The target is a UspA domain protein from the Terrabacteria group.

Target sequence: MYRRLIVSVHGGPNDQRAIDLAMAVASRTGGNDLILVYVVEVPQRFALDADLPDEIRRGEEILARAEDYARSHIEGQWKRVLTELLQARFAASAIVDEAVERGADVIVLATSNQHRFGVTTQGETLPYVLDNAPCDVLVLRTISEGGDFS

Starting nanobody, numbered sequentially along the chain: QVQLVESGGGLVQAGGSLRLSCAASGRTFSDNRMGWFRQAPGKEREFVAAIRWDGESTYYADSVKGRFTISRDNAKNTVYLQMNSLKPEDTAVYYCAAQRYNYNLYGRESFYDYWGQGTQVTVSS

Structure prediction before any mutation:
Amino acid sequence: MYRRLIVSVHGGPNDQRAIDLAMAVASRTGGNDLILVYVVEVPQRFALDADLPDEIRRGEEILARAEDYARSHIEGQWKRVLTELLQARFAASAIVDEAVERGADVIVLATSNQHRFGVTTQGETLPYVLDNAPCDVLVLRTISEGGDFS
Amino acid sequence: QVQLVESGGGLVQAGGSLRLSCAASGRTFSDNRMGWFRQAPGKEREFVAAIRWDGESTYYADSVKGRFTISRDNAKNTVYLQMNSLKPEDTAVYYCAAQRYNYNLYGRESFYDYWGQGTQVTVSS
Repeated sequence: MYRRLIVSVHGGPNDQRAIDLAMAVASRTGGNDLILVYVVEVPQRFALDADLPDEIRRGEEILARAEDYARSHIEGQWKRVLTELLQARFAASAIVDEAVERGADVIVLATSNQHRFGVTTQGETLPYVLDNAPCDVLVLRTISEGGDFS
Repeated sequence: QVQLVESGGGLVQAGGSLRLSCAASGRTFSDNRMGWFRQAPGKEREFVAAIRWDGESTYYADSVKGRFTISRDNAKNTVYLQMNSLKPEDTAVYYCAAQRYNYNLYGRESFYDYWGQGTQVTVSS
């Protein structure tokens, strides 16, 4: 079972599903870290450290909701809930780098899936994470195209 | 609510050392990135050092790299700044600060939500 879990959050209904999955696979012996990560992707036309106040505020709101959800559903264990807001060119590489730096045991990604040409796609995030993660990767793939559970 | 109180400042001769402490009170201190900033008279406050919530990642301004070391003791809710090889240009009020969210932009002052009152460090020739 996992003790240091990264969950990528994006502001949609899959955030809660991903958090639920992370908690379901977390070690029951306590001392777990749940690390909620939101990435602000910086377009190439801006410096990496550009001041992006609207994007930052949106990320803060997403993290606050995810944090509140996680804290209200943590039961009987001494778990920590941590929030990280990352500014980066590519979300996938930021997530992998964070997993390396934190010594994460697992990265949890949730996606709603649209097949094109028989290939599952989530832009560049999923393939990059699968190829480069230093730890286990759990993917929650929802088949609902607008359902309350994706 | 987080409260931060700095201590350990004072007068020291160039080449000397000081250790600053920042005692925190309030919930979830161990969940937050902590940093040190400094402000010399008539200048804008500038980044000095930051440390991640788990104590594993540290970051430094170029002007202090190799001379200053940030550390934390989460059991005591305390962050330290060990300042070695001090120079007159290190003279400033040093502020401890904490981030509400753990931003990877660790040197941007606007991402620190909680601030101490500061402690004076004066380095004489």

Every structure here, and every gain, loss or tie in binding, comes from computation rather than measurement.

## Variant 1: R52E/R100T/N102H

In the nanobody's CDR2, R52 forms salt bridges with target E84, E98 and E101. In CDR3, R100 pairs with target E67, while N102 hydrogen-bonds to the backbone of the target strand at T83 and L85.

Set against the starting design, this variant's predicted affinity comes out far behind. It has no reliable binding mode. Losing positive charge beside so many glutamates may hurt, but the mutations can't be judged separately.

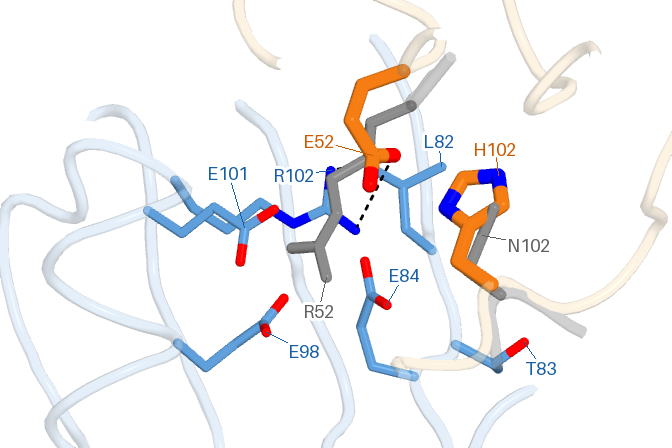
N102H and R52E near target T83, E84, E98 and R102, with old side chains in gray, new ones in orange and target residues in blue. Each close-up shows one of several predicted models, with close polar atoms joined by dashes; the text goes by what most predictions agree on, which may be fewer bonds.

## Variant 2: W53I

W53, in CDR2, rests against target L82 and R102.

With the current lead (still the starting design) as reference, predicted affinity decreases. I53 touches only target R80. A compact, branched side chain probably can't cover the surface that tryptophan's broad ring does.

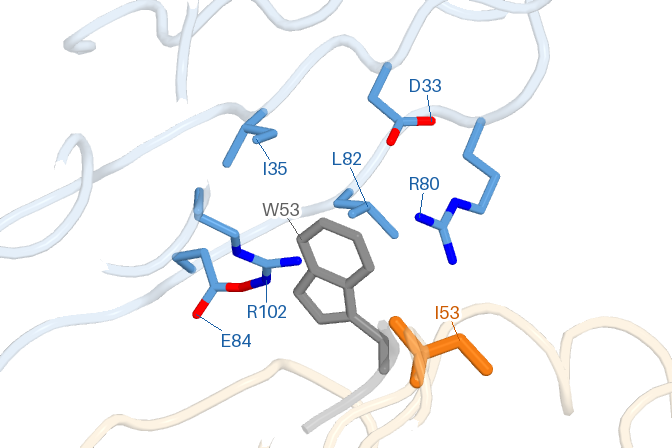
W53I with target I35, R80, L82 and R102.

## Variant 3: S57R/N102Q/N104F

S57, in CDR2, grazes target E101. N102 and N104 hold CDR3 against the target strand, with N104 bonding to the backbone of L85 and Q87.

What these mutations do, basically, is slash modelled binding. No dependable pose emerges. Larger side chains may crowd the strand pairing, though no single mutation can be blamed.

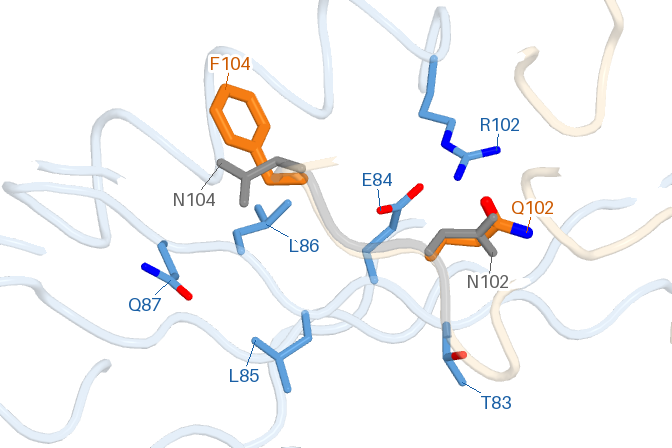
N102Q and N104F beside target T83 through Q87.

## Variant 4: N102E

Besides pairing backbone to backbone, the nanobody's N102 uses its side chain to hydrogen-bond to the target's T83 backbone, and it lies against E84.

The predicted affinity of N102E comes out even with the current lead, and the mutation isn't kept. The backbone pairing survives, but the side-chain bond goes. A new salt bridge to target R102 plausibly offsets both that loss and the repulsion from E84.

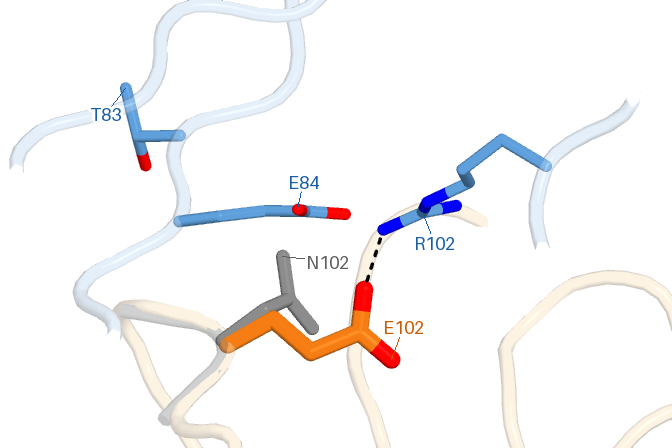
N102E with target T83, E84 and R102.

## Variant 5: R100Y

The nanobody's R100 makes a salt bridge with E67, on a target helix.

Expected affinity following R100Y drops below the current lead's. The tyrosine finds no lasting partner. The nanobody's D31 also loses its bridge to target R71, and its Y101 leaves target L63, suggesting that the arginine helps seat nearby residues on this helix.

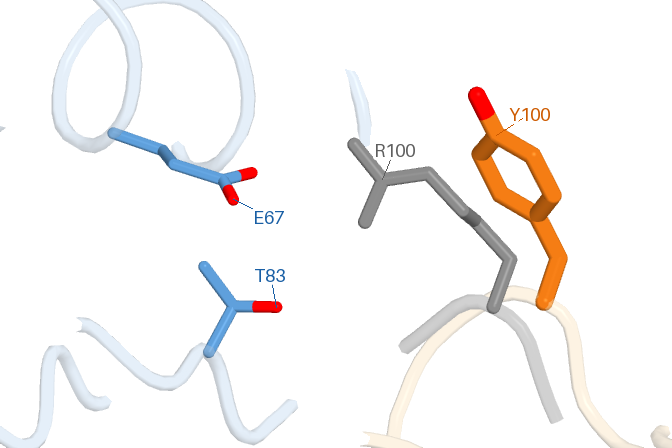
R100Y with target E67 and T83.

## Variant 6: N104R

The nanobody's N104 lies against target L86 and hydrogen-bonds to the backbone on either side of it.

The mutation sharply reduces predicted binding, and the model can't place the nanobody with confidence. A short, neutral amide seems to fit along this strand in a way that a long, charged arginine doesn't.

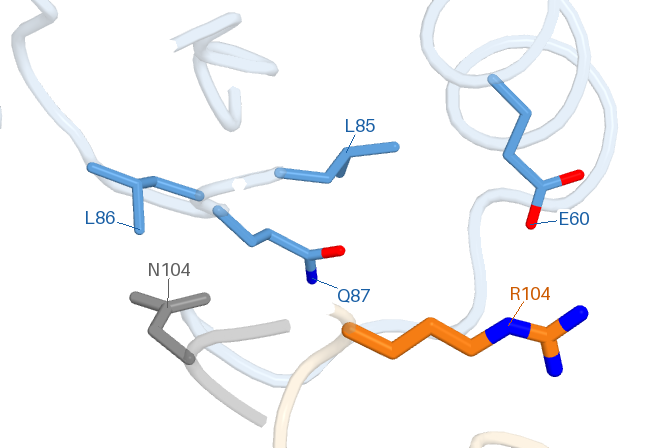
N104R, laid onto the earlier design's pose, with target E60, L85, L86 and Q87.

## Variant 7: N102S

This variant shortens the nanobody's N102, whose amide reaches the target backbone at T83.

Its computed affinity falls far behind the current lead's, with no trustworthy pose. Serine is probably too short to make the amide's bond and, unlike glutamate, has no salt bridge to offer in exchange.

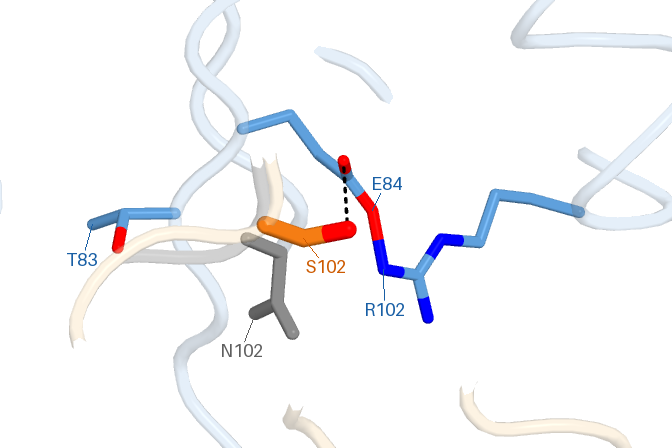
N102S with target T83, E84 and R102.

## Variant 8: Y101F

Y101, in CDR3, sits between target E60 and L63 on the helix and T83 on the strand.

Predicted affinity increases, and Y101F becomes the current lead. The ring keeps its neighbors and adds target A64, although the nanobody's R52 loses its bridge to target E101. Without the hydroxyl, the ring likely settles more easily into this largely nonpolar spot.

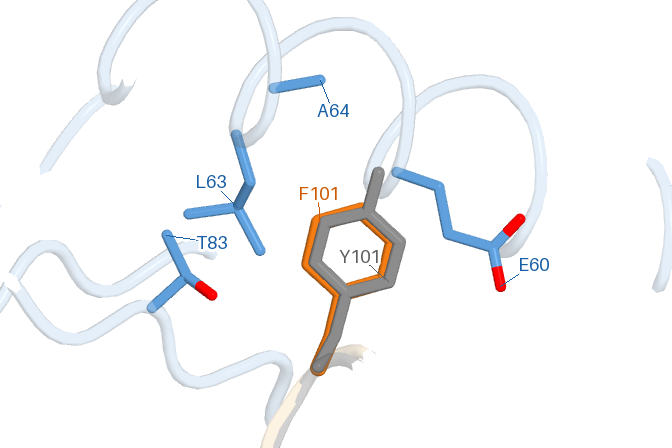
Y101F among target E60, L63, A64 and T83.

## Variant 9: S57V/F101L

In the current lead, S57 hydrogen-bonds to target E101 and R102, and F101 nestles against target E60, L63, A64 and T83.

Together, the mutations weaken modelled binding. V57 loses hold of the target and L101 no longer reaches A64. The nanobody's R52 regains target E101, but its W53 loses target I35 and E84. Either the missing hydroxyl or the missing ring could be responsible.

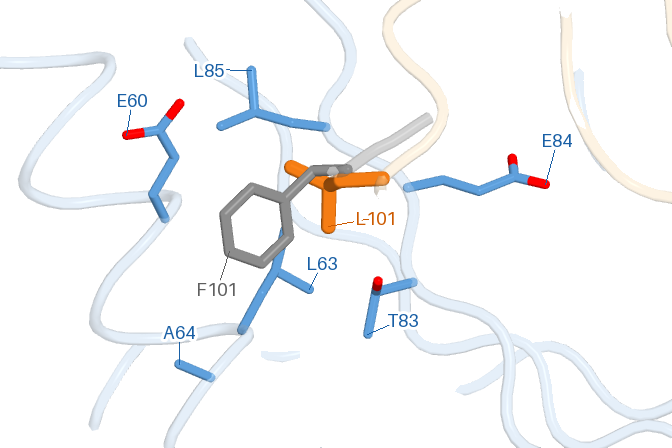
F101L with target E60, L63, A64 and T83.

## Variant 10: S57A/R100M/N102I

All three nanobody residues make polar contacts: S57 with target E101 and R102, R100 with E67, and N102 with the strand backbone.

Against the current lead, predicted affinity comes out far behind, and no convincing pose is found. None of the nonpolar replacements can make those side-chain bonds, which may explain the combined result.

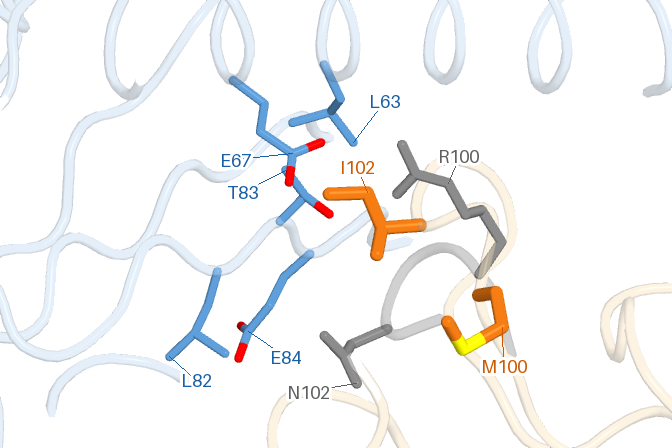
N102I and R100M, laid onto the earlier design's pose, near target E67, T83 and E84.

## Variant 11: R52S/N102T/L105G

The nanobody's R52 now bridges to target E98 while lying against target R102. N102 pairs with the strand, and L105, in CDR3, touches target D49 and Q87.

Expected affinity decreases steeply. T102 keeps the backbone pairing but not the side-chain bond, S52 and G105 make no steady contact, and the pose shifts. The nanobody's W53 loses its bond to target E84, and its R108 lets go of the backbone at D49 and A50. The cost may be spread over several sites.

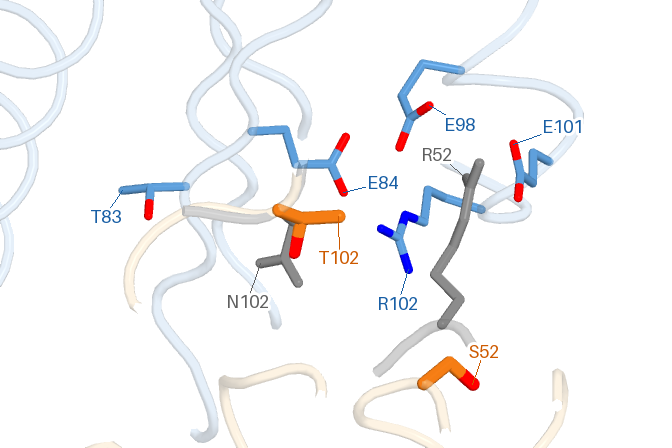
N102T and R52S with target T83, E84, E98 and R102.

## Variant 12: D31N/N104D

D31, in CDR1, forms a salt bridge with target R71 and touches L82. The nanobody's N104 lies along target L85 through Q87.

The pair greatly reduces predicted binding. N31 trades the bridge for contact with target R80 and a bond to the V81 backbone. D104 keeps asparagine's contacts, but the nanobody's L105 loses target Q87 and its R108 loses A50. A new negative charge may unsettle CDR3 on this acidic surface, though the contacts don't explain so large a drop.

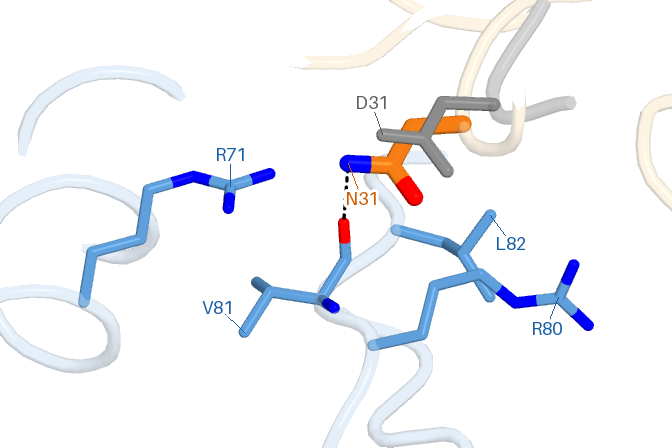
D31N with target R71, R80, V81 and L82.

## Variant 13: R52K/N104R/R108D

The nanobody's R52 pairs with target E98, N104 follows the strand, and R108, in CDR3, hydrogen-bonds to the target loop at D49 and A50.

Modelled affinity lands far behind the current lead's, without a credible pose. N104R did as much alone, so this says little about the other mutations, although an aspartate facing an acidic loop is unlikely to help.

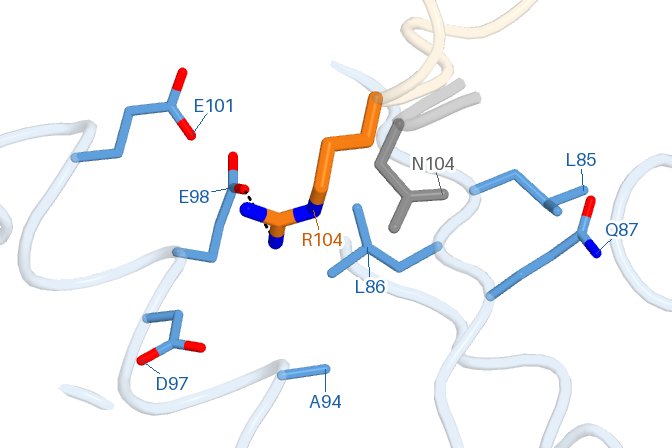
N104R with target L85, L86, Q87 and E98.

## Variant 14: R52T

The nanobody's R52 has mixed surroundings, attracted to target E98 but pressed against the like charge of target R102.

Predicted affinity rises, and R52T joins the current lead. T52 only brushes R102, the E98 bridge is gone, and the nanobody's D31 slips off target L82. Relieving the repulsion seems to be worth more than the bridge. The earlier replacements here all came with other mutations, which could have masked such a benefit.

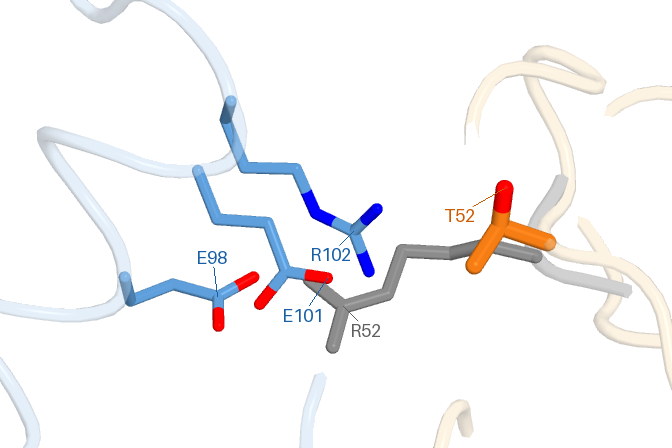
R52T with target E98, E101 and R102.

## Variant 15: D31S/Y106P/F111L

The nanobody's D31 still pairs with target R71. In CDR3, Y106 has no steady contact and F111 leans on target I56.

These mutations boost computed binding, and all three carry forward. S31 gives up the bridge and touches target L82, P106 stays off the target, and L111 only skims I56. The nanobody's S57 also loses its bond to target E101. The contacts don't account for the gain. Proline might stiffen CDR3 in a useful shape, but it isn't tested alone.

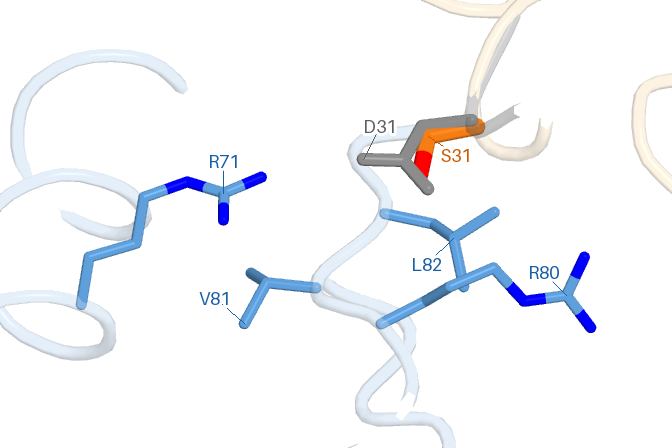
D31S with target R71, R80, V81 and L82.

## Variant 16: G107N

G107, in CDR3, makes no lasting contact with the target.

Predicted affinity comes out even with the current lead, so glycine stays. N107 doesn't engage the target either, though the nanobody's S57 recovers its bond to target E101. The position likely has room for a side chain but nothing for it to grip.

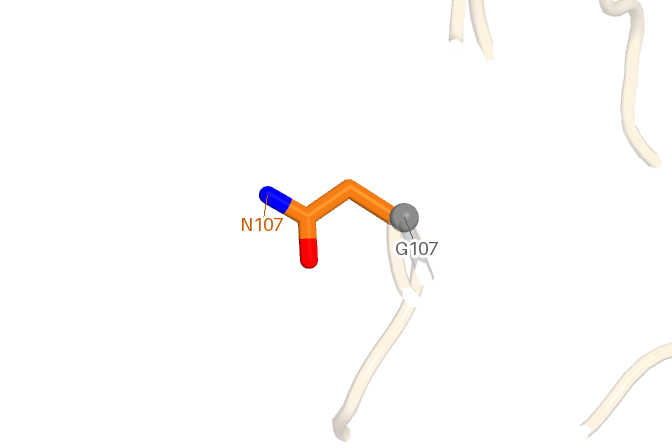
G107N, with no target residue close enough to be drawn.

## Variant 17: R33N/E56G

R33, in CDR1, has no steady target partner, and E56, in CDR2, only grazes target E101 and R102.

Expected affinity increases, and both mutations are kept. Neither new residue makes a lasting contact, so the cause is unclear. Removing an acid near target E101, or letting CDR2 bend more freely, might contribute.

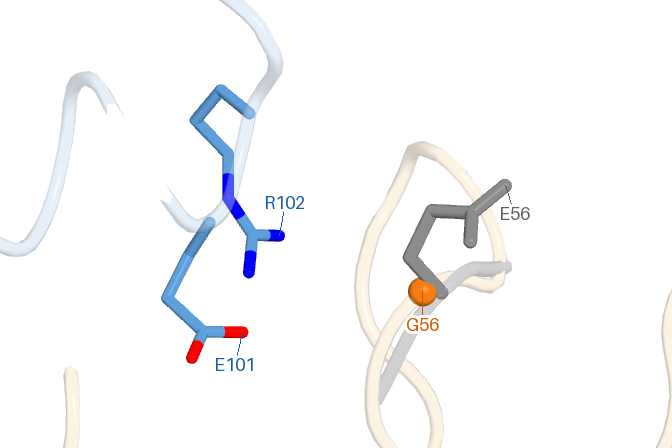
E56G with target E101 and R102.

## What this target wants

The best design overall carries D31S/R33N/R52T/E56G/Y101F/Y106P/F111L. It has a confidently modelled interface and is predicted to bind far better than the starting nanobody.

Its sequence: QVQLVESGGGLVQAGGSLRLSCAASGRTFSSNNMGWFRQAPGKEREFVAAITWDGGSTYYADSVKGRFTISRDNAKNTVYLQMNSLKPEDTAVYYCAAQRFNYNLPGRESLYDYWGQGTQVTVSS

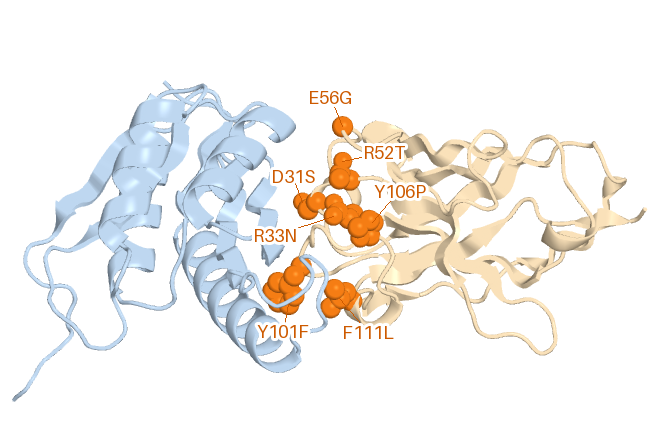
The whole final complex, with the target in pale blue, the nanobody in pale orange and the side chains that differ from the start as orange spheres.

Above all, the predictions favor a CDR3 that lies along the target strand from T83 to Q87, held by asparagines at nanobody positions 102 and 104. Glutamate is tolerated at 102, but serine there, or arginine at 104, is very costly. Every variant that changes 104 fares much worse.

Beside the strand, they favor phenylalanine at nanobody position 101, against target E60, L63 and A64. Y103 hydrogen-bonds to target E60, while L105 and R108 reach the acidic loop from D49 to D51. Arginine is preferred to tyrosine at 100, although in the final model it is the nanobody's R27 that pairs with target E67.

In CDR2, the predictions favor a large aromatic at 53, where tryptophan covers target I35, R80, L82 and R102. Target R102 appears best served by small polar or acidic partners, here the nanobody's T52, D54 and S57, without an arginine beside it.

Salt bridges are not all worth keeping, since the design improves while giving up those at nanobody positions 31 and 52. The changes to avoid are those that disturb the strand pairing or shrink the aromatic side chains on either side of it.